# Designing a minibinder against nucleoid-associated protein JQS30_13870

The target is nucleoid-associated protein JQS30_13870, from the Terrabacteria group.

Target sequence: MFPGGDMQSLLKQAQKMQEDYVQAQQELNESEVTASAGGGLVSATVSGAGELLGVKIDPKAVDPDDVEALEDLVLAAVQAANNEAKKVAEEKLGPISEALGGMGGGMGLPGM

Starting binder sequence: SLSPFERFLREHRRIERLFYANRHNARIRAIHRVVLMIYRAALDYEEEYGGGSDEDRAQVAEVARRLIRFLRFVAFLVRQLA

Computed backbone of the complex, before any changes:
């Protein structure tokens, strides 16, 4: 079973990368990202997967005669939180995809 | 039914279409080169051991199943980068 050496090394590296990705995805799904709007009057918290987990509204943001202003702040806070969650996801997962693209040089494959 | 190695060949044909659709992306081209190296290594491995003992054939089948899981993972990554 000689080719088991080269093929087994290749499969080991591939499996480690799959495991690293699954772990990073799980950590991302369990993470929370909070952003605010209106100088902190409204904040929103989303998961790393983009699920809205909560909204906090400072009573100072509430004007009963101008509900549209509050709606705008809530939307802005949620959009900001989603945008930040996208950045966190790229930071977490991006390095793993970079490692895959460089894998050919580090895998030790005979002149395939 | 298809053998595990035949299933691997089918998955490789599928992922080749995904690479072609994204061929302008330099990062995806780098990943494609790695997949092609793995594909060639897999062909050589099957050629050497696929006609061997029962133990050799069982090992080829196990390798093929691992390679299928890897290709599906790569397809997922390519779609995220696209």
């Amino acid at each position: 079973m000689f080719p088991g050496g080269d093929m087994q090394s290749l499969l080991k590296q591939a499996q480690k990368m799959q495991e690293d990705y699954v772990q990073a995805q799980q950590e991302l799904n369990e993470s929370e990202v909070t952003a605010s709007a209106g100088g902190g009057l409204v904040s929103a918290t989303v998961s790393g997967a983009g699920e809205l987990l909560g909204v906090k509204i400072d009573p100072k943001a509430v004007d009963p005669d101008d509900v549209e202003a509050l709606e705008d702040l809530v939307l802005a806070a949620v959009q900001a939180a989603n945008n930040e969650a996208k950045k966190v996801a790229e930071e977490k997962l991006g390095p793993i995809s970079e490692a895959l693209g460089g894998m050919g040089g580090g895998m030790g494959l005979p002149g395939m | 039914s298809l053998s595990p190695f035949e299933r691997f060949l089918r998955e490789h044909r599928r992922i080749e279409r995904l690479f072609y659709a994204n061929r302008h992306n330099a990062r995806i081209r780098a990943i494609h080169r790695v997949v092609l190296m793995i594909y060639r290594a897999a062909l050589d491995y099957e050629e050497e051991y696929g006609g061997g003992s029962d133990e050799d054939r069982a090992q080829v089948a196990e390798v093929a199943r691992r390679l299928i899981r890897f290709l599906r993972f790569v397809a997922f990554l390519v779609r995220q980068l696209a």

All structures and outcomes here come from computational predictions of the binding interface, not from measurements.

1. What does Asp56Ile do? Asp56, in the binder's third helix, has no consistent contact with the target. Prediction: the ranking is essentially unchanged. Isoleucine finds no steady partner either, and binder Met37 loses touch with target Met112. Position 56 seems too peripheral for its charge to matter, and the starting design stays.

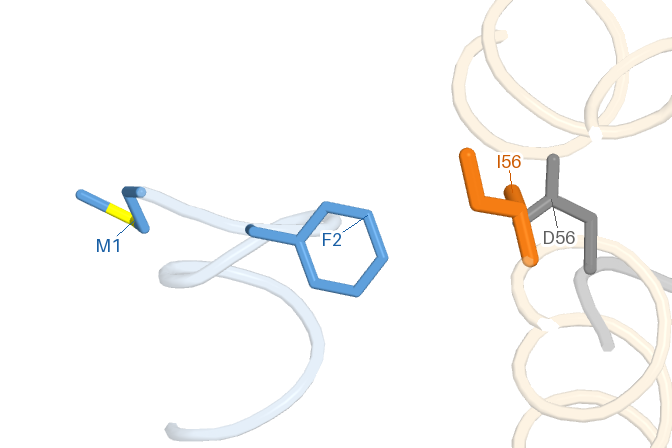
Asp56Ile, with the old side chain in gray, the new one in orange, and target Met1 and Phe2 in blue. Only one of the repeated predictions is pictured each time, with dashes for its possible hydrogen bonds; the text goes by what most predictions agree on, which may be fewer bonds.

2. How does Tyr49Trp fare? Tyr49, in the binder's second helix, only grazes target Met1. Prediction: the variant ranks level with the start and is set aside. Tryptophan brushes target Gly4 instead, so the larger ring probably buries little extra surface against this loop.

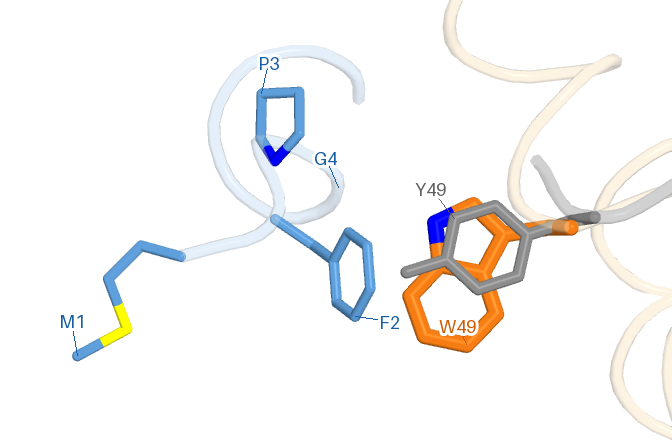
Tyr49Trp, shown with target Met1, Phe2, Pro3 and Gly4.

3. What happens with Arg66Trp? Arg66, in the binder's third helix, rests against target Leu11. Prediction: the variant ranks worse than the start and is dropped. The calculation cannot place it reliably on the target, so its contacts are unknown. A rigid, bulky ring may fit less easily here than a flexible chain.

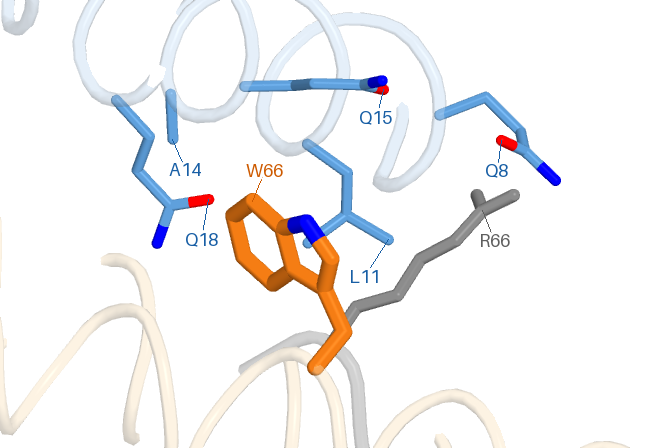
Arg66Trp, shown with target Leu11, Ala14 and Gln15.

4. What is the effect of Phe70Pro? Phe70, in the binder's third helix, touches target Ala14 and Leu100, which lie far apart in sequence. Prediction: the mutation is disfavored by the calculation, and Phe70 stays. No dependable binding geometry emerges. Proline removes a large hydrophobic surface and interrupts the backbone hydrogen bonding of a helix, and either could be responsible.

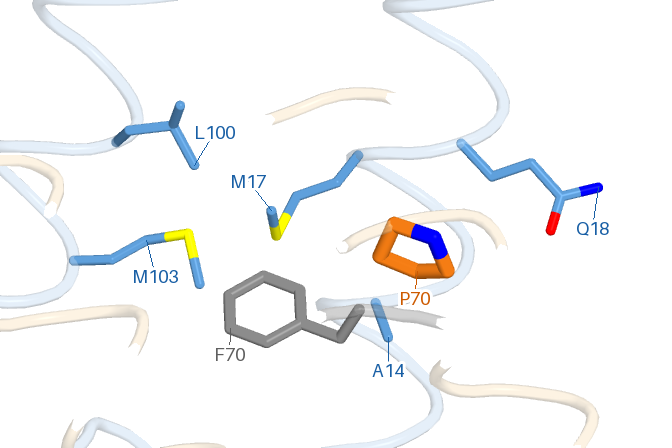
Phe70Pro, shown with target Ala14, Met17 and Leu100.

5. How does Val34Thr compare? Valine, in the binder's second helix, sits against target Met103. Prediction: the modelled interface improves, making this the best design so far. Threonine keeps that contact and adds hydrogen bonds to the target backbone at Leu100, Gly101 and Gly104. It has nearly the shape of valine but carries a hydroxyl, which probably suits a stretch where glycines leave the backbone accessible.

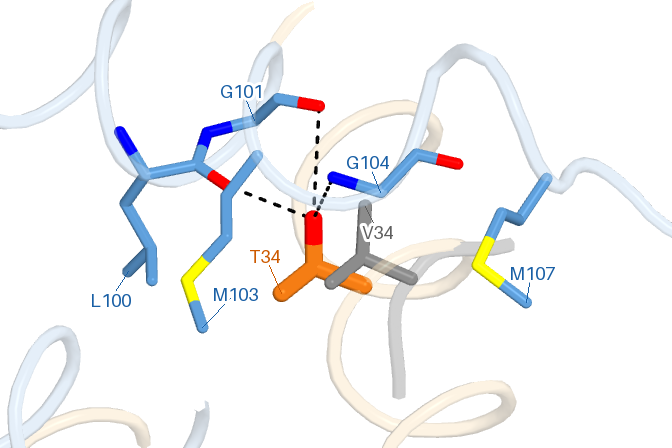
Val34Thr, shown with target Leu100, Gly101, Met103 and Gly104.

6. With Thr34 carried forward, what does Arg66Glu change? It reverses the charge of the binder residue lying against target Leu11. Prediction: the ranking hardly moves, and arginine stays. Glutamate still touches Leu11 and forms a hydrogen bond with target Gln15, while contacts with target Met107 and Ser97 disappear elsewhere. The sign of the charge appears to matter little here.

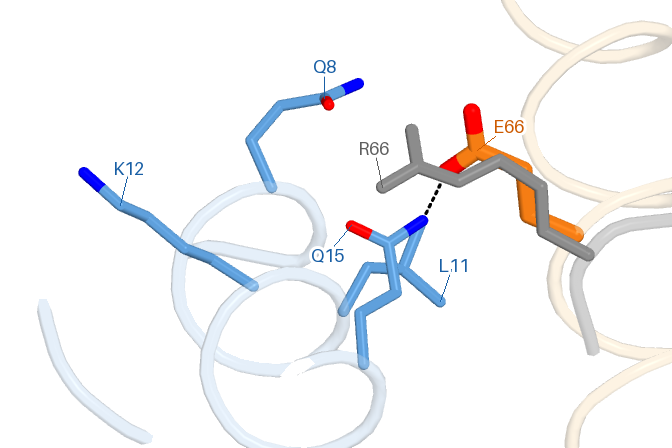
Arg66Glu, shown with target Leu11, Lys12 and Gln15.

7. Where does Phe73Asn rank? Phe73, in the binder's third helix, lies against target Gln18 and Tyr21. Prediction: it ranks far worse than the best design so far. Asparagine only skims Gln18 and no longer reaches Tyr21. A short polar side chain probably leaves this partly hydrophobic face of the target helix poorly covered.

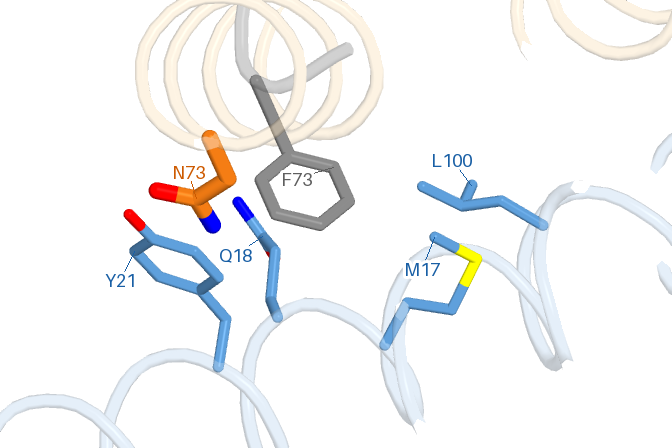
Phe73Asn, shown with target Met17, Gln18 and Tyr21.

8. What follows from Ala41Trp? The alanine, in the binder's second helix, makes only glancing contact with target Met7 and Leu10. Prediction: the variant underperforms in silico by a wide margin. Its placement on the target is uncertain, so the cause is a guess, but the helices may approach too closely here to admit tryptophan. A light contact need not mean spare room.

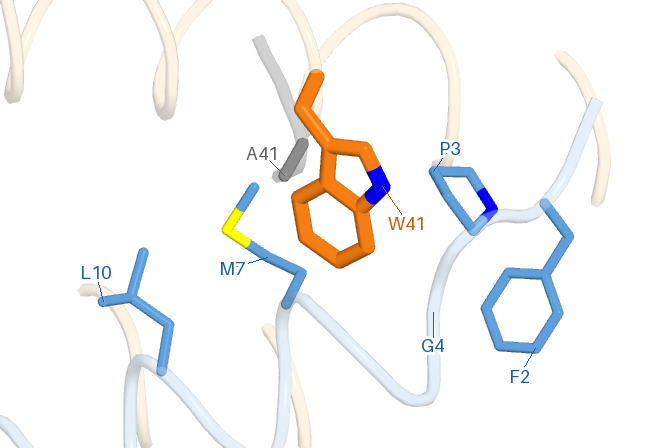
Ala41Trp, shown with target Phe2, Met7 and Leu10.

9. What does the calculation make of Arg66Tyr? The binder's arginine still has target Leu11 as its partner. Prediction: the variant is disfavored relative to the best design so far. Tyrosine touches target Leu11, Ala14 and Gln15 and forms a hydrogen bond to the Gln15 backbone, so the contacts do not explain the result. Together with tryptophan, it suggests that large rings suit this position poorly.

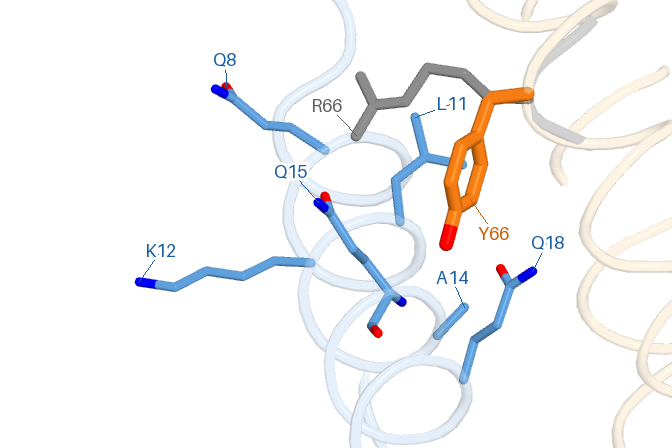
Arg66Tyr, shown with target Leu11, Ala14 and Gln15.

10. How does Phe73Met turn out? The binder's phenylalanine ring meets target Gln18 and Tyr21. Prediction: the variant outperforms the best design so far in silico and takes its place. Methionine keeps those partners and adds target Met17. Nearby, binder Val74 gains target Leu100 and binder Leu77 gains target Leu93, though some other contacts lapse. A flexible hydrophobic chain may follow this surface more closely than a flat ring.

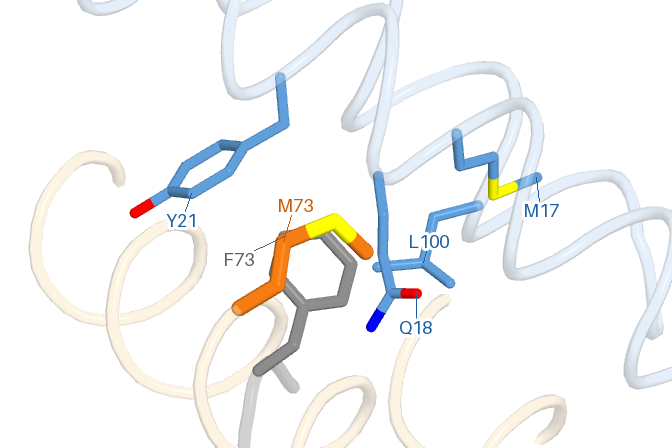
Phe73Met, shown with target Met17, Gln18, Tyr21 and Leu100.

11. In the design carrying Val34Thr/Phe73Met, what does Arg27Ala do? Arg27, in the binder's second helix, forms a salt bridge with target Glu98. Prediction: the mutation is strongly disfavored, and arginine stays. The model gives no trustworthy arrangement of the complex. Alanine has neither the charge nor the reach of arginine, which may help orient the binder against this acidic part of the target.

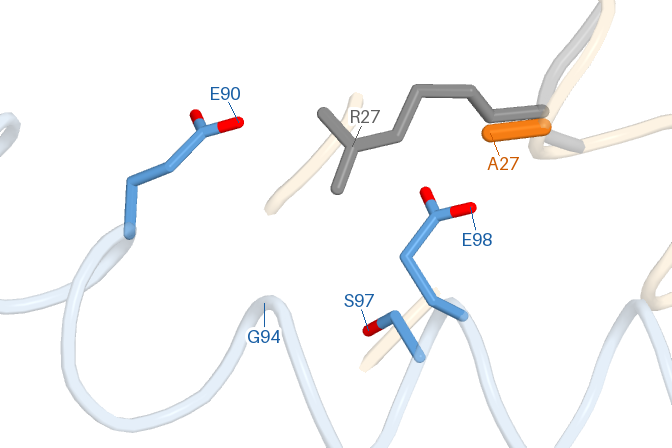
Arg27Ala, overlaid on the earlier design's pose, with target Glu90, Ser97 and Glu98.

12. What comes of Met37Trp? Met37, in the binder's second helix, lies along target Met103 and Gly104. Prediction: the calculation has no clear preference, so methionine stays. Tryptophan contacts Leu109 and Pro110 in the target's loop instead, apparently trading one patch for another of similar value.

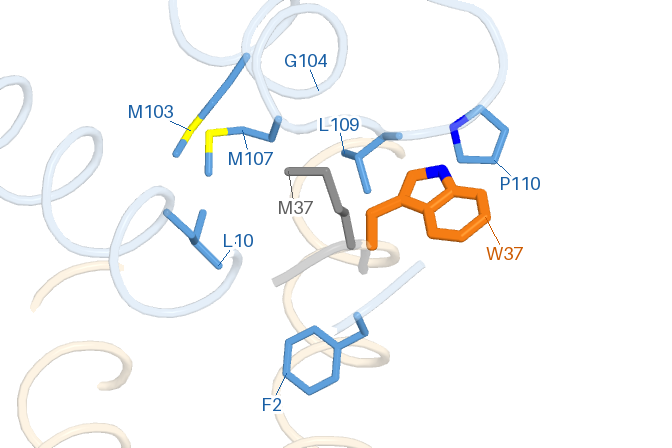
Met37Trp, shown with target Met103, Gly104, Leu109 and Pro110.

13. How does Arg69His perform? Arg69, in the binder's third helix, makes a backbone hydrogen bond to target Gln18. Prediction: it ranks about the same and is not adopted. Histidine preserves the bond, as one might expect when the interaction does not use the binder's side chain.

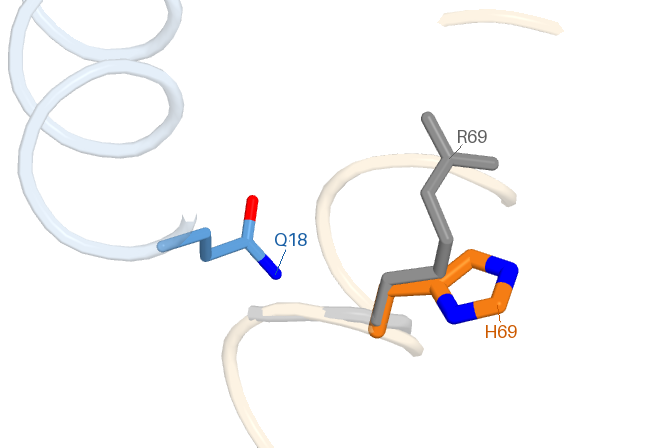
Arg69His, shown with target Gln18.

14. What about Met37Ile? This puts a branched side chain where the binder's methionine meets target Met103 and Gly104. Prediction: the result is roughly a tie, and the best design so far stands. Isoleucine touches target Phe2, Gly104 and Met107. The neighborhood seems to offer alternative partners to hydrophobic residues of quite different shapes.

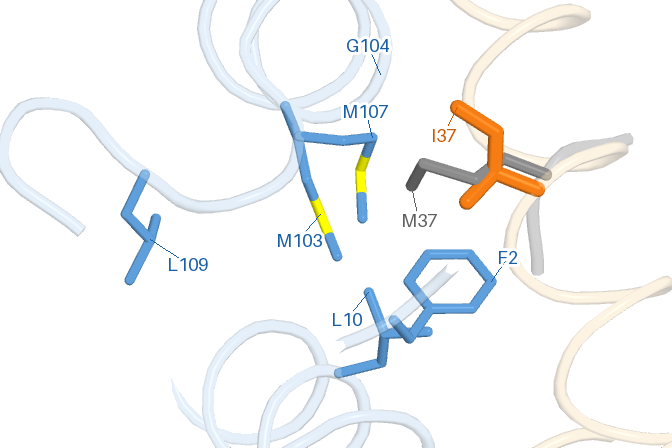
Met37Ile, shown with target Phe2, Gly104 and Met107.

15. How does the interface respond to Leu77Tyr? Leu77, in the binder's third helix, contacts target Tyr21 and Leu93. Prediction: the modelled interface deteriorates sharply. Tyrosine keeps those partners and adds target Ile96, Ser97 and Leu100, but binder Arg27 loses its salt bridge to target Glu98, and binder Ile38 shifts from target Leu10 to Met103. The larger ring may push the helices into a poorer overall fit.

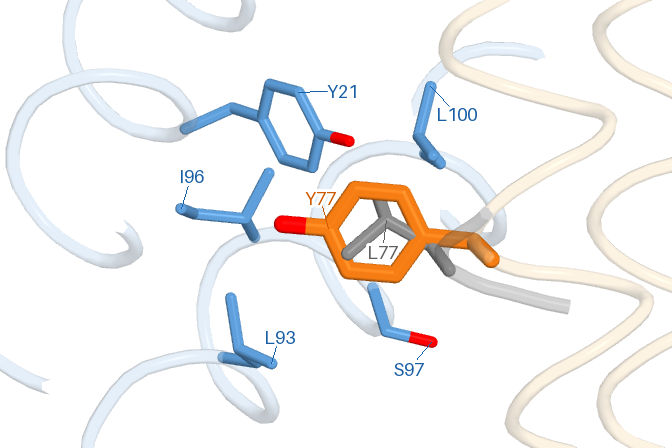
Leu77Tyr, shown with target Tyr21, Leu93, Ile96, Ser97 and Leu100.

16. What does Thr34Ser bring? Binder Thr34 now forms hydrogen bonds to the target backbone at Leu100 and Gly104 and touches target Met103. Prediction: the two designs rank about equally, and threonine stays. Serine loses the Met103 contact but bonds to the backbone of target Leu100 and Gly101, supporting the idea that a small hydroxyl-bearing side chain is what counts.

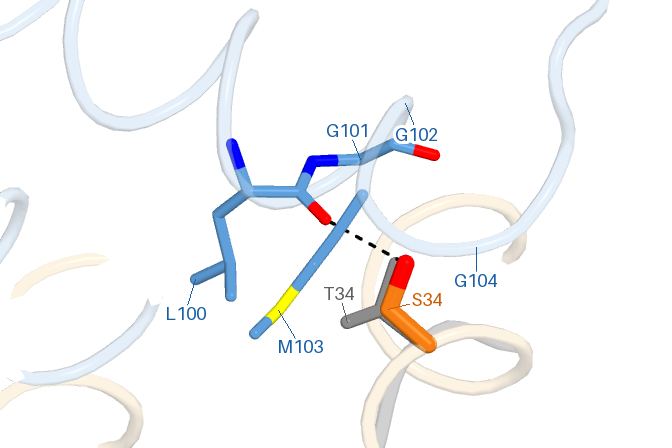
Thr34Ser, shown with target Leu100, Gly101, Met103 and Gly104.

17. Where does Arg66Asn land? It shortens and neutralizes the binder side chain beside target Leu11. Prediction: there is no appreciable change in rank, and arginine is retained. Asparagine still reaches Leu11, although binder Val63 and Leu67 no longer do, and binder Tyr45 gains a hydrogen bond to target Gln8. Neither length nor positive charge seems essential at position 66.

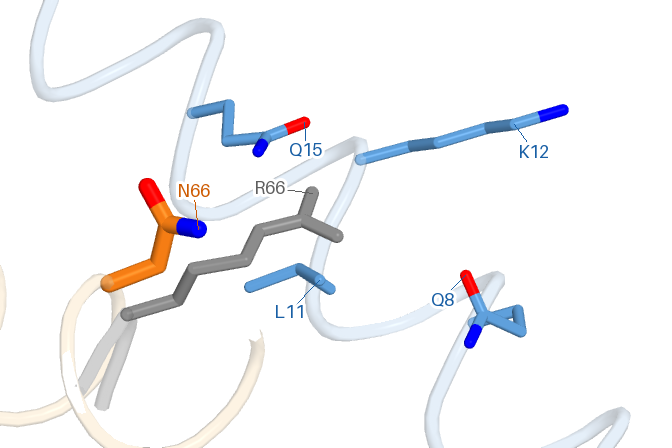
Arg66Asn, shown with target Gln8, Leu11 and Gln15.

18. What results from Thr34Lys? The binder's threonine sits against target Met103, bonded to the backbone of target Leu100 and Gly104. Prediction: the variant ranks far worse than the best design so far. Lysine touches target Gly101 but makes none of those bonds, and binder Met37 loses target Gly104. A long, charged chain probably cannot tuck in this close to the backbone.

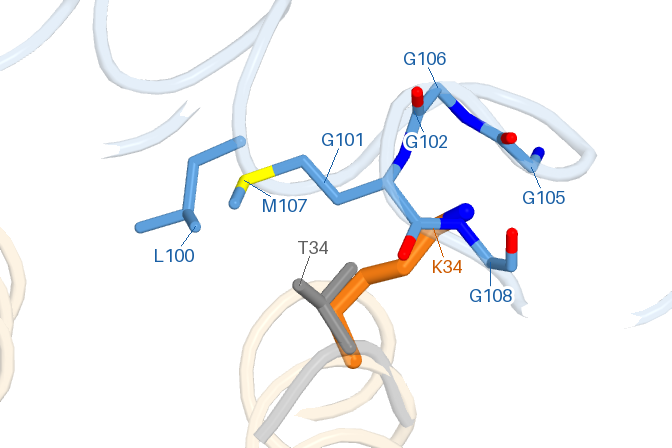
Thr34Lys, shown with target Leu100, Gly101 and Met107.

19. How does Phe76Ala fare? Phe76, in the binder's third helix, leans on target Tyr21. Prediction: the mutation is favored by the calculation and is kept. Alanine scarcely reaches Tyr21, but binder Tyr49, Phe70 and Leu77 gain contacts with target Pro3, Gln18 and Ser97, respectively. Binder Arg27 gives up its salt bridge to target Glu98, and binder Leu67 loses target Met7. Removing the ring may let the whole binder settle differently.

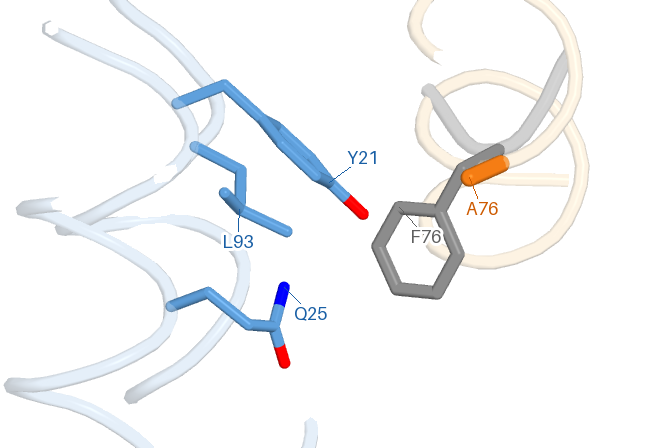
Phe76Ala, shown with target Tyr21, Gln25 and Leu93.

The best design overall is Val34Thr/Phe73Met/Phe76Ala. It ranks far better than the start, and its interface is predicted with confidence.

Final binder sequence: SLSPFERFLREHRRIERLFYANRHNARIRAIHRTVLMIYRAALDYEEEYGGGSDEDRAQVAEVARRLIRFLRMVAALVRQLA

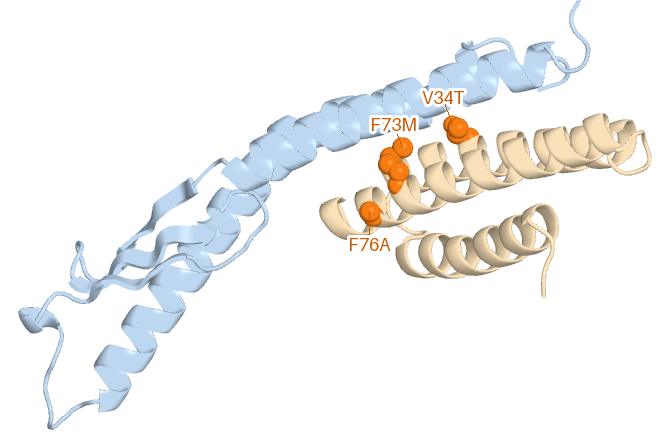
The final complex, with the target in pale blue, the binder in pale orange, and the side chains changed by Val34Thr/Phe73Met/Phe76Ala as orange spheres.

The predictions favor a binder that presents a largely hydrophobic face from its second and third helices. Binder Ile38, Tyr45, Val63 and Leu67 cover the target's Met7, Leu10 and Leu11 patch. Binder Phe70, Met73 and Leu77 follow the target helix from Ala14 to Tyr21, while binder Ile31, Phe70, Val74 and Leu77 engage the target stretch from Leu93 to Leu100. Polar contacts complete the final model, where binder Arg27 pairs with target Glu90 and binder Gln80 forms hydrogen bonds with target Tyr21 and Gln25.

Among the binder side chains tried, the calculation prefers threonine or serine at 34, facing the target's glycine-rich backbone, and a flexible, hydrophobic methionine at 73. It favors alanine at 41 and 76, along with keeping Arg27, Phe70 and Leu77. Position 37 accepts varied hydrophobic shapes, position 66 accepts arginine, glutamate or asparagine, and the mutations at 49, 56 and 69 make little difference.

The predictions argue against introducing large rings at binder positions 41, 66 and 77, and against alanine at 27, lysine at 34, proline at 70 and asparagine at 73. Extra contacts alone are a poor guide: tyrosine at 66 or 77 touches more of the target yet ranks worse, while alanine at 76 touches less and ranks better.